Target: addiction module toxin of the HicA family, from Candidatus Wolfebacteria.

Target sequence: MKKLFVNTKSTSSSELEHIARKCDFRVVQGKKHTKIETTDGVFITTVPRHAKIKREVAKEIVKRMNEHGAGIEYI

Starting nanobody, numbered sequentially along the chain: QVQLVESGGGLVQAGGSLRLSCAASGATSSLFARTWFRQAPGKEREFVAAVLIEGGDTTYLPSVKGRFTISRDNAKNTVYLQMSSLKPEDTAVYYCGGVRWNPSDGVYEASYWGQGTQVTVSS

A model of the two together, with the target as the first chain:
């Protein structure tokens, strides 16, 4: 069994986008922000475009995805 | 590749204690974290605890926090799960896992697993 983890102290927008795709969410590119949605278009969260996302922001993004069934562990 | 072997499971009365061990061999320097998961009959595998290789930070399943402690012995390349105040609902097969960065997918994943060790807590 493969289980996905997020290091909330050191994670990037690219990593979160990859995780979202592996959870079968849609990743929609905007001008300034990336959006994560369910396959039927329900908004989950936005992802800022940074090489290093602040810990509390990464935790909230993971929390939002988990509320839609992702099952991601963060540490 | 990394090989993981659990030991230390058994039958214990409620309120009792047990220490699980997970010995690792192979390319263990590639790991980001060492983990414990558990699986009760008819349930999906559930995260229990993790320790980061760099820095030693730990994370726990809320229902075991304060009762279980994950620790490392770097000289033996071994991770422990000290379990205390055990309850019947802790009954499960316990698996240790190894988390690595997967560069192909750009994610951290727990893809190395041991064979498991049974813990049975009787009332």
């Amino acid at each position: 069994m493969k289980k996905l983890f997020v290091n909330t102290k050191s994670t990037s927008s690219s990593e979160l986008e990859h995780i979202a795709r592996k959870c079968d969410f849609r990743v929609v590119q905007g001008k300034k922000h990336t959006k994560i949605e369910t396959t039927d278009g329900v908004f989950i969260t936005t992802v800022p475009r940074h090489a290093k996302i602040k810990r509390e922001v990464a935790k909230e993004i993971v929390k939002r995805m988990n509320e839609h069934g992702a099952g991601i562990e963060y540490i | 590749q990394v090989q993981l072997v659990e030991s230390g499971g058994g039958l214990v009365q409620a309120g009792g204690s047990l220490r699980l061990s997970c010995a690792a061999s192979g390319a263990t320097s590639s790991l980001f974290a060492r983990t414990w998961f558990r699986q009760a009959p008819g349930k999906e595998r559930e995260f229990v605890a993790a320790v980061l290789i760099e820095g030693g930070d730990t994370t726990y399943l809320p229902s075991v926090k304060g009762r279980f402690t994950i620790s490392r012995d770097n000289a033996k390349n071994t991770v422990y799960l000290q379990m205390s105040s055990l309850k019947p609902e802790d009954t499960a097969v316990y698996y240790c896992g190894g988390v690595r960065w997967n560069p192909s997918d750009g994610v951290y994943e727990a893809s190395y697993w041991g064979q498991g060790t049974q813990v049975t807590v009787s009332s």

All structures and outcomes here were computed, not measured, and come from assessing the interfaces of predicted complexes.

## Round 1: E54→D

From what the model said, E54→D in the nanobody's CDR2 likely had little effect on binding. Neither glutamate nor the shorter aspartate made steady contact with the target, so the mutation kept the charge and had little to disturb. The starting design remained the parent.

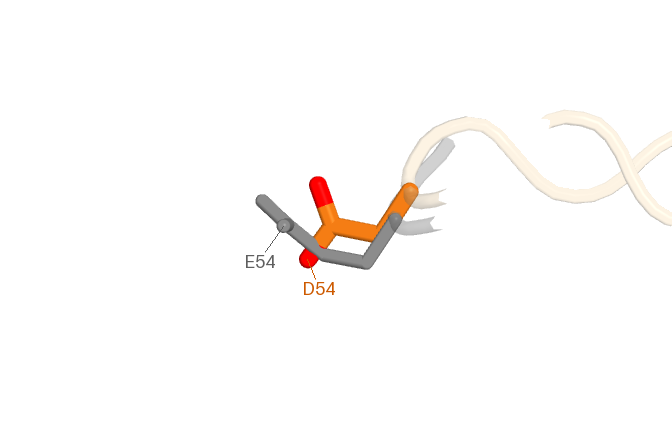
E54→D, with no target residue close enough to draw; close-ups show the old side chain in gray, the new in orange and target residues in blue. The close-ups each come from a single predicted structure, whose polar contacts are dashed; the discussion ignores those that don't recur across predictions.

## Round 2: G106→R

The modelled interface after G106→R in CDR3 was plausibly as stable as before. Glycine had only grazed target E15 and H18, whereas arginine packed against H18 and hydrogen-bonded to it. The neighbouring binder V107 lost its packing on target H18 and I19, which may have cancelled the gain. The mutation was not kept.

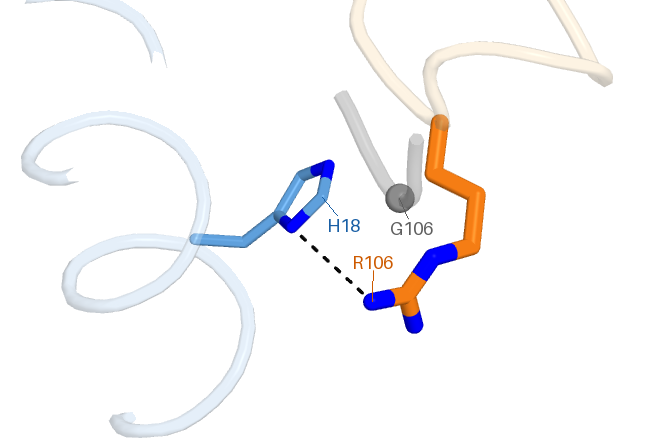
G106→R with target H18.

## Round 3: S111→R

S111→R in CDR3 was expected to weaken the complex. Neither side chain touched the target steadily, so the contacts did not explain the loss. The parent stayed.

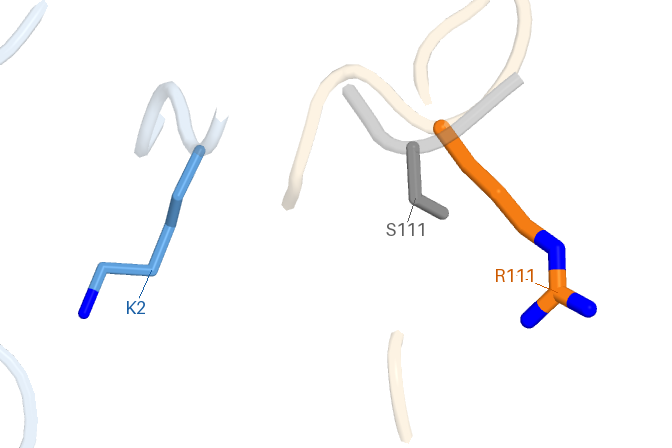
S111→R with target K2.

## Round 4: F32→T

The F32→T variant, changed in CDR1, was predicted to bind better than the parent. Phenylalanine had packed on target N7 and I75, while the small threonine only brushed I75. Binder Y108 gained packing on I75, so removing the ring may have let another aromatic side chain reach that hydrophobic spot. This variant became the parent.

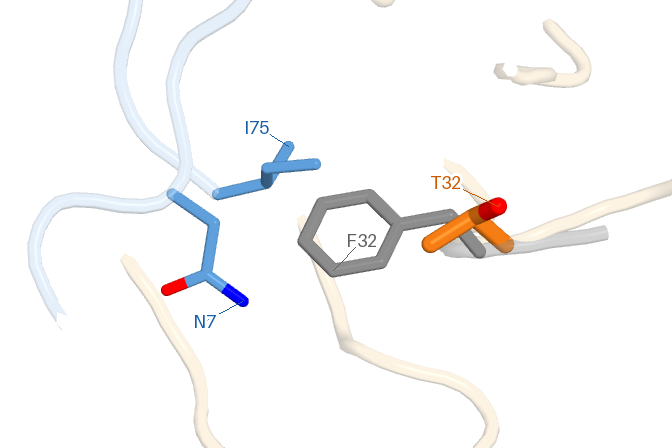
F32→T with target N7 and I75.

## Round 5: T32→F, L52→F, D105→E

With T32→F in CDR1, L52→F in CDR2 and D105→E in CDR3, predicted recognition of the target was better. The pose shifted, and the restored F32 now lay against target F5, V6, N7 and I75. Where leucine had reached only I75, F52 covered target F5, E73, Y74 and I75. The two broad rings thus shared a largely hydrophobic patch on the target's strands.

E105 kept the salt bridge that aspartate had made with target K22, and added another to K2 and a backbone hydrogen bond to H18. Binder T59 gained a hydrogen bond to target E73, while binder D57 lost its salt bridge to target K9. No single mutation could be credited, and all three were carried forward.

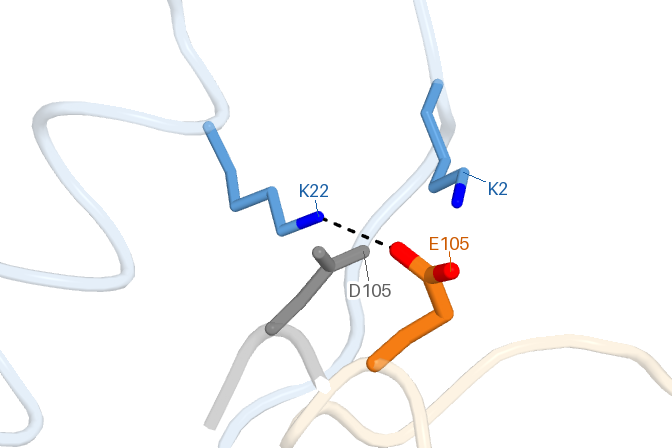
D105→E with target K2 and K22.

## Round 6: E54→D

According to the model, E54→D likely left binding about the same on this parent too. Here E54 had formed a salt bridge with target K9, which the shorter aspartate gave up for a glancing contact with I75. That bridge apparently contributed little. The parent was unchanged.

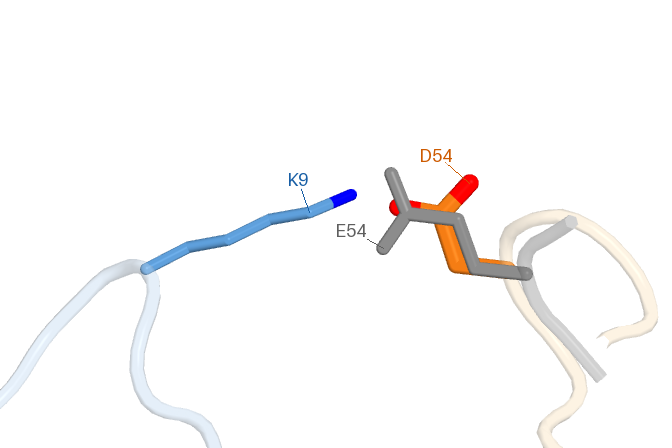
E54→D with target K9.

## Round 7: E109→M

After E109→M in CDR3, the predicted interface was plausibly more stable. Glutamate had both packed on target K2 and formed a salt bridge with it, and methionine kept only the packing. Binder W101 also regained a contact with target E15 that had been lost in round 5. Exposed salt bridges often earn little because water competes for both charges, so a nonpolar chain along the lysine's hydrocarbon stem may have served better. M109 was kept.

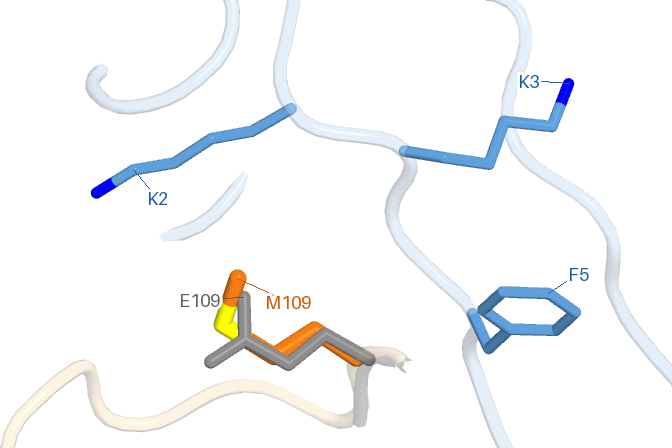
E109→M with target K2, K3 and F5.

## Round 8: F52→Y, D57→E, E105→L

Together, F52→Y and D57→E in CDR2 and E105→L in CDR3 were expected to weaken the complex severely. The model could not place this variant reliably, so its contacts were unknown. Tyrosine added a hydroxyl to a ring that had packed on four target residues, and leucine removed the charge that had paired with target K2 and K22. D57 had only skimmed target I75. The cause could not be isolated, and the parent was retained.

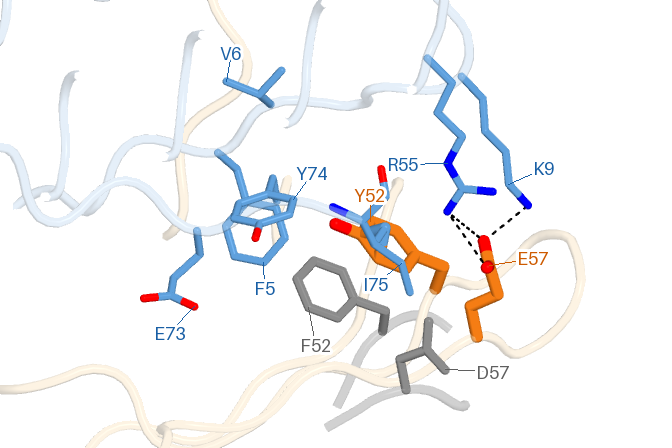
F52→Y and D57→E with target F5, V6, K9, R55 and E73 to I75.

## Round 9: E54→D, G106→R, A110→V

The variant with E54→D in CDR2 and G106→R and A110→V in CDR3 was a better predicted binder than the parent. Glycine had scarcely met target H18, but R106 packed on it and hydrogen-bonded to it, through both backbone and side chain. D54 lightly touched target K9 and I75, and V110 brushed target F5, where neither predecessor had held a steady contact. Binder D57 gained packing on target I75, while W101 again lost target E15.

E54→D and G106→R had each been neutral alone on earlier parents, and A110→V was never tested alone, so the gain could not be assigned to one mutation. All three entered the parent.

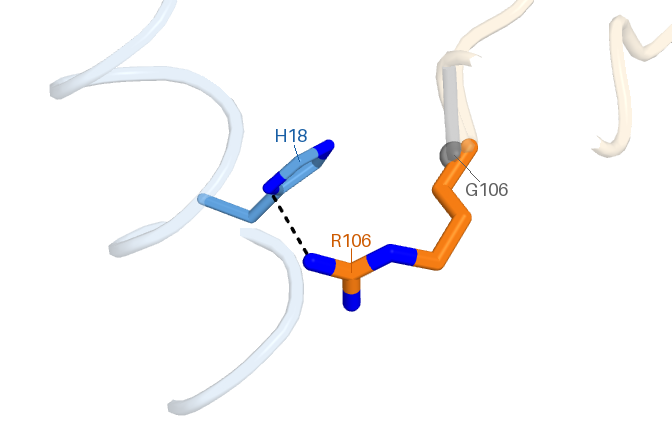
G106→R with target H18.

## Round 10: F32→I, V107→T, Y108→N

With F32→I in CDR1 and V107→T and Y108→N in CDR3, predicted recognition was far poorer. No trustworthy arrangement of the complex emerged. In the parent, F32 had covered target F5 to N7 and I75, and V107 had packed on target L4. Y108 had packed on target F5 and paired with it backbone to backbone. Removing two rings and making the valine polar probably stripped away too much hydrophobic contact at once. The variant was dropped.

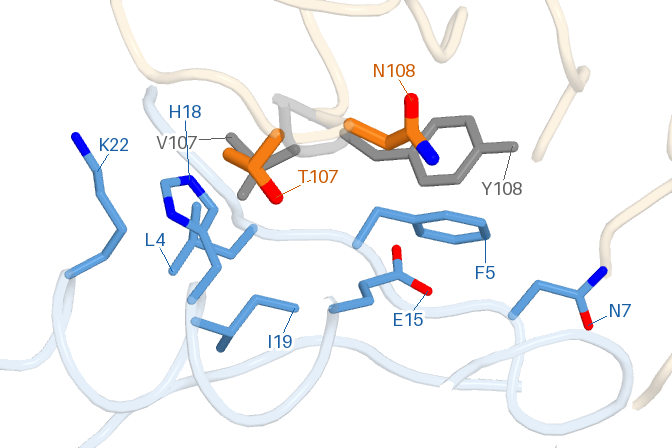
Y108→N and V107→T with target L4, F5, N7, E15, H18, I19 and K22.

## Round 11: F52→K

From the model's output, F52→K in CDR2 likely diminished binding greatly. Lysine hydrogen-bonded to target N7, T8 and the backbone of I75. It still packed on I75, but gave up the ring's contacts with F5, E73 and Y74, and binder F32 lost target V6. This single mutation suggested that new hydrogen bonds could not replace broad aromatic packing here. F52 was retained.

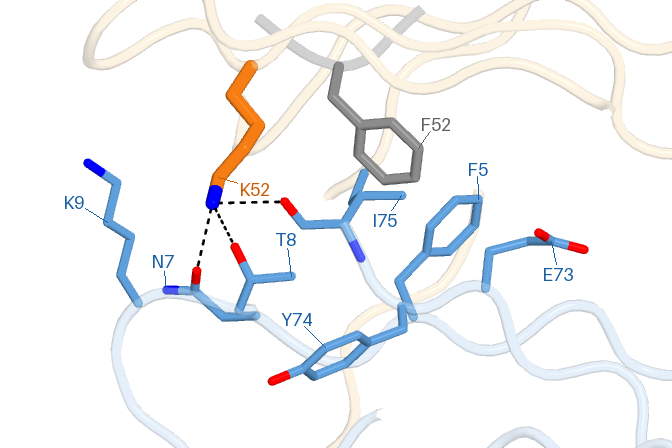
F52→K with target F5, N7 to K9 and E73 to I75.

## Round 12: D57→E, T59→L, V99→L

After D57→E and T59→L in CDR2 and V99→L in CDR3, the modelled interface was plausibly much less stable. E57 kept its packing on target I75 and added salt bridges to K9 and R55. L59 could not make threonine's hydrogen bond to target E73, and L99 packed on target F5 as valine had. Binder F32 lost target F5, V6 and I75, so the larger side chains may together have unseated the aromatic patch. The parent stood.

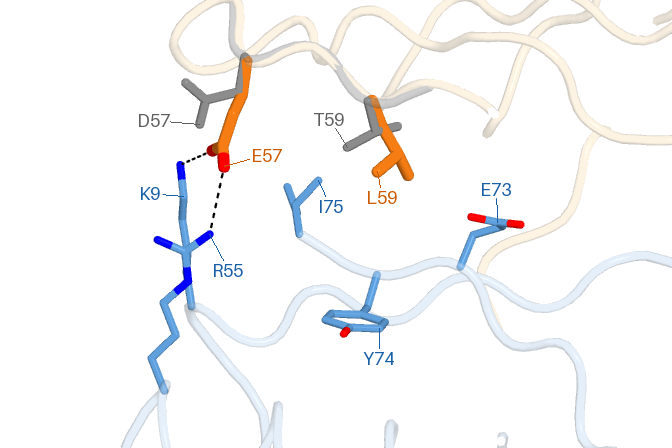
D57→E and T59→L, with the old binder laid onto the new pose, beside target K9, R55 and E73 to I75.

## Round 13: F52→R, E105→D, R106→G

F52→R in CDR2, combined with E105→D and R106→G in CDR3, was expected to weaken the complex greatly. R52 hydrogen-bonded to target N7 and the I75 backbone, but abandoned F5, E73 and Y74 and sat near the like charge of K9. D105 kept the salt bridge to target K22 but lost the backbone bond to H18, while G106 held H18 only through a backbone bond. Binder F32 lost target F5 and V6. The result echoed round 11, although the CDR3 reversions may have contributed. None was kept.

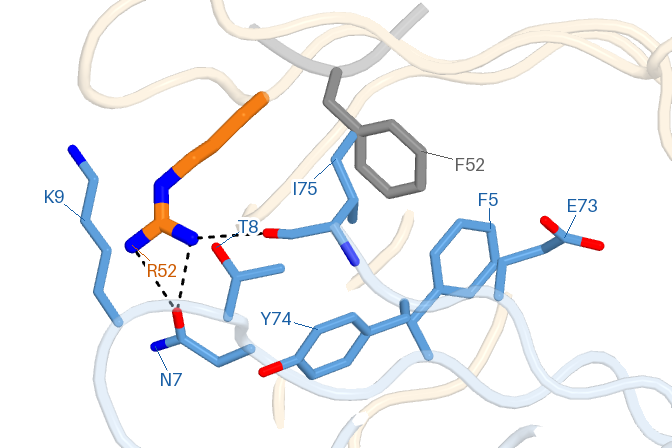
F52→R with target F5, N7 to K9 and E73 to I75.

## Round 14: T35→Y, D54→T, E105→D

The variant carrying T35→Y in CDR1, D54→T in CDR2 and E105→D in CDR3 was predicted to bind far worse than the parent. D105 preserved glutamate's contacts with target H18 and K22, and T54 lost only faint contacts. Where T35 had just touched target F5, the bulky tyrosine packed on target E73 and hydrogen-bonded to it.

The pose shifted, and binder F32 lost target F5, V6 and N7. Framework R45 gained a salt bridge to target E73 but came near the like-charged K3. Crowding by tyrosine was a possible cause, though it was not tested alone. The parent stayed.

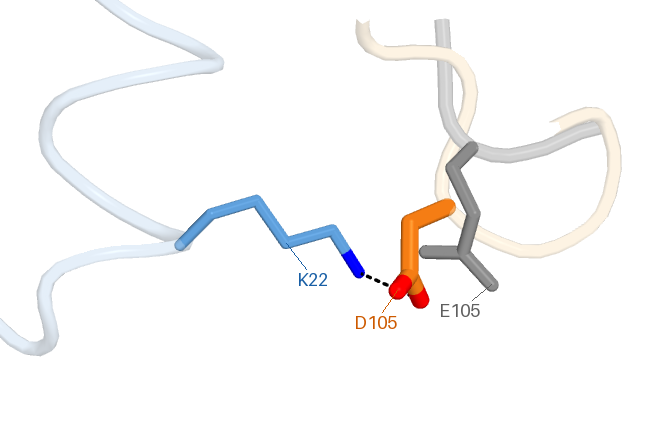
E105→D with target K22.

## Round 15: F52→H

In the F52→H variant, modelled recognition was poorer. Of the four target residues under phenylalanine, the smaller, more polar ring kept only I75, and binder F32 lost target F5 and V6. Binder D57 gained salt bridges to target K9 and R55, which evidently did not compensate. Position 52 seemed to need a hydrophobic ring, and F52 remained.

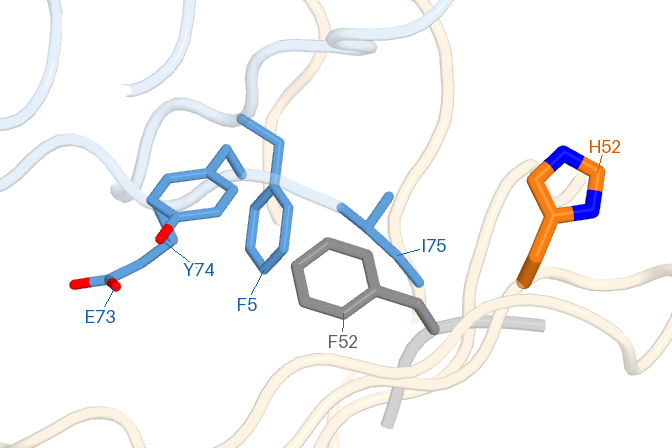
F52→H with target F5, E73, Y74 and I75.

## Round 16: T59→R

By the model's account, T59→R in CDR2 likely had little effect on binding. Arginine exchanged threonine's hydrogen bond to target E73 for packing on that residue and a hydrogen bond to the Y74 backbone. Binder T35 gained packing on target F5, while D57 lost target I75. The trade appeared even, and the parent was kept.

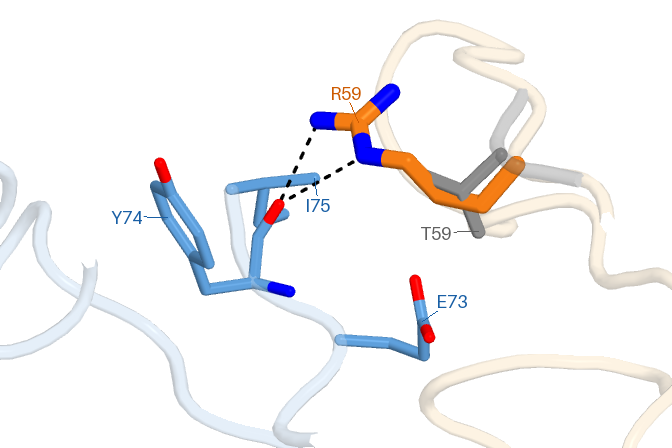
T59→R with target E73, Y74 and I75.

## What the predictions favored

The best design was the round 9 variant, carrying L52→F, E54→D, D105→E, G106→R, E109→M and A110→V. Its interface was confidently modelled, and it was predicted to bind far better than the start.

Final sequence: QVQLVESGGGLVQAGGSLRLSCAASGATSSLFARTWFRQAPGKEREFVAAVFIDGGDTTYLPSVKGRFTISRDNAKNTVYLQMSSLKPEDTAVYYCGGVRWNPSERVYMVSYWGQGTQVTVSS

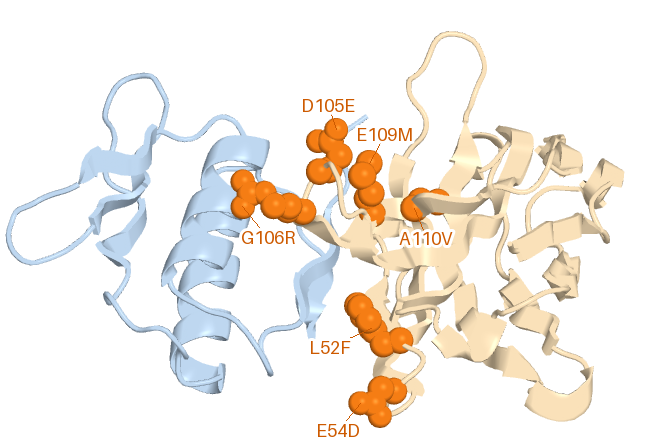
The final complex, with the target in pale blue, the binder in pale orange and side chains that differ from the start as orange spheres.

The predictions favored hydrophobic cover over the target's strands around F5 and I75. Binder F32 and F52 reached both residues, while F47, V99 and Y108 also packed on target F5, with Y108 adding backbone pairing. Binder V107 covered target L4, and framework F37 and F47 met target K3. Phenylalanine at 52 had the clearest support, whereas the value of F32 appeared to depend on its neighbours and the pose.

Around this core, the best design placed an acid at binder position 105 against target K22, arginine at 106 against target H18, and a hydrogen-bond donor at 59 near target E73 and Y74. Methionine was preferred to glutamate at 109, and either acid served at 54.

The predictions argued against basic or polar replacements for binder F52, arginine at 111, and giving up F32, V107 and Y108 together. They also disfavored combinations that added bulk beside the core and pulled F32 off the target's strand. Extra salt bridges and hydrogen bonds did not make up for losing that packing.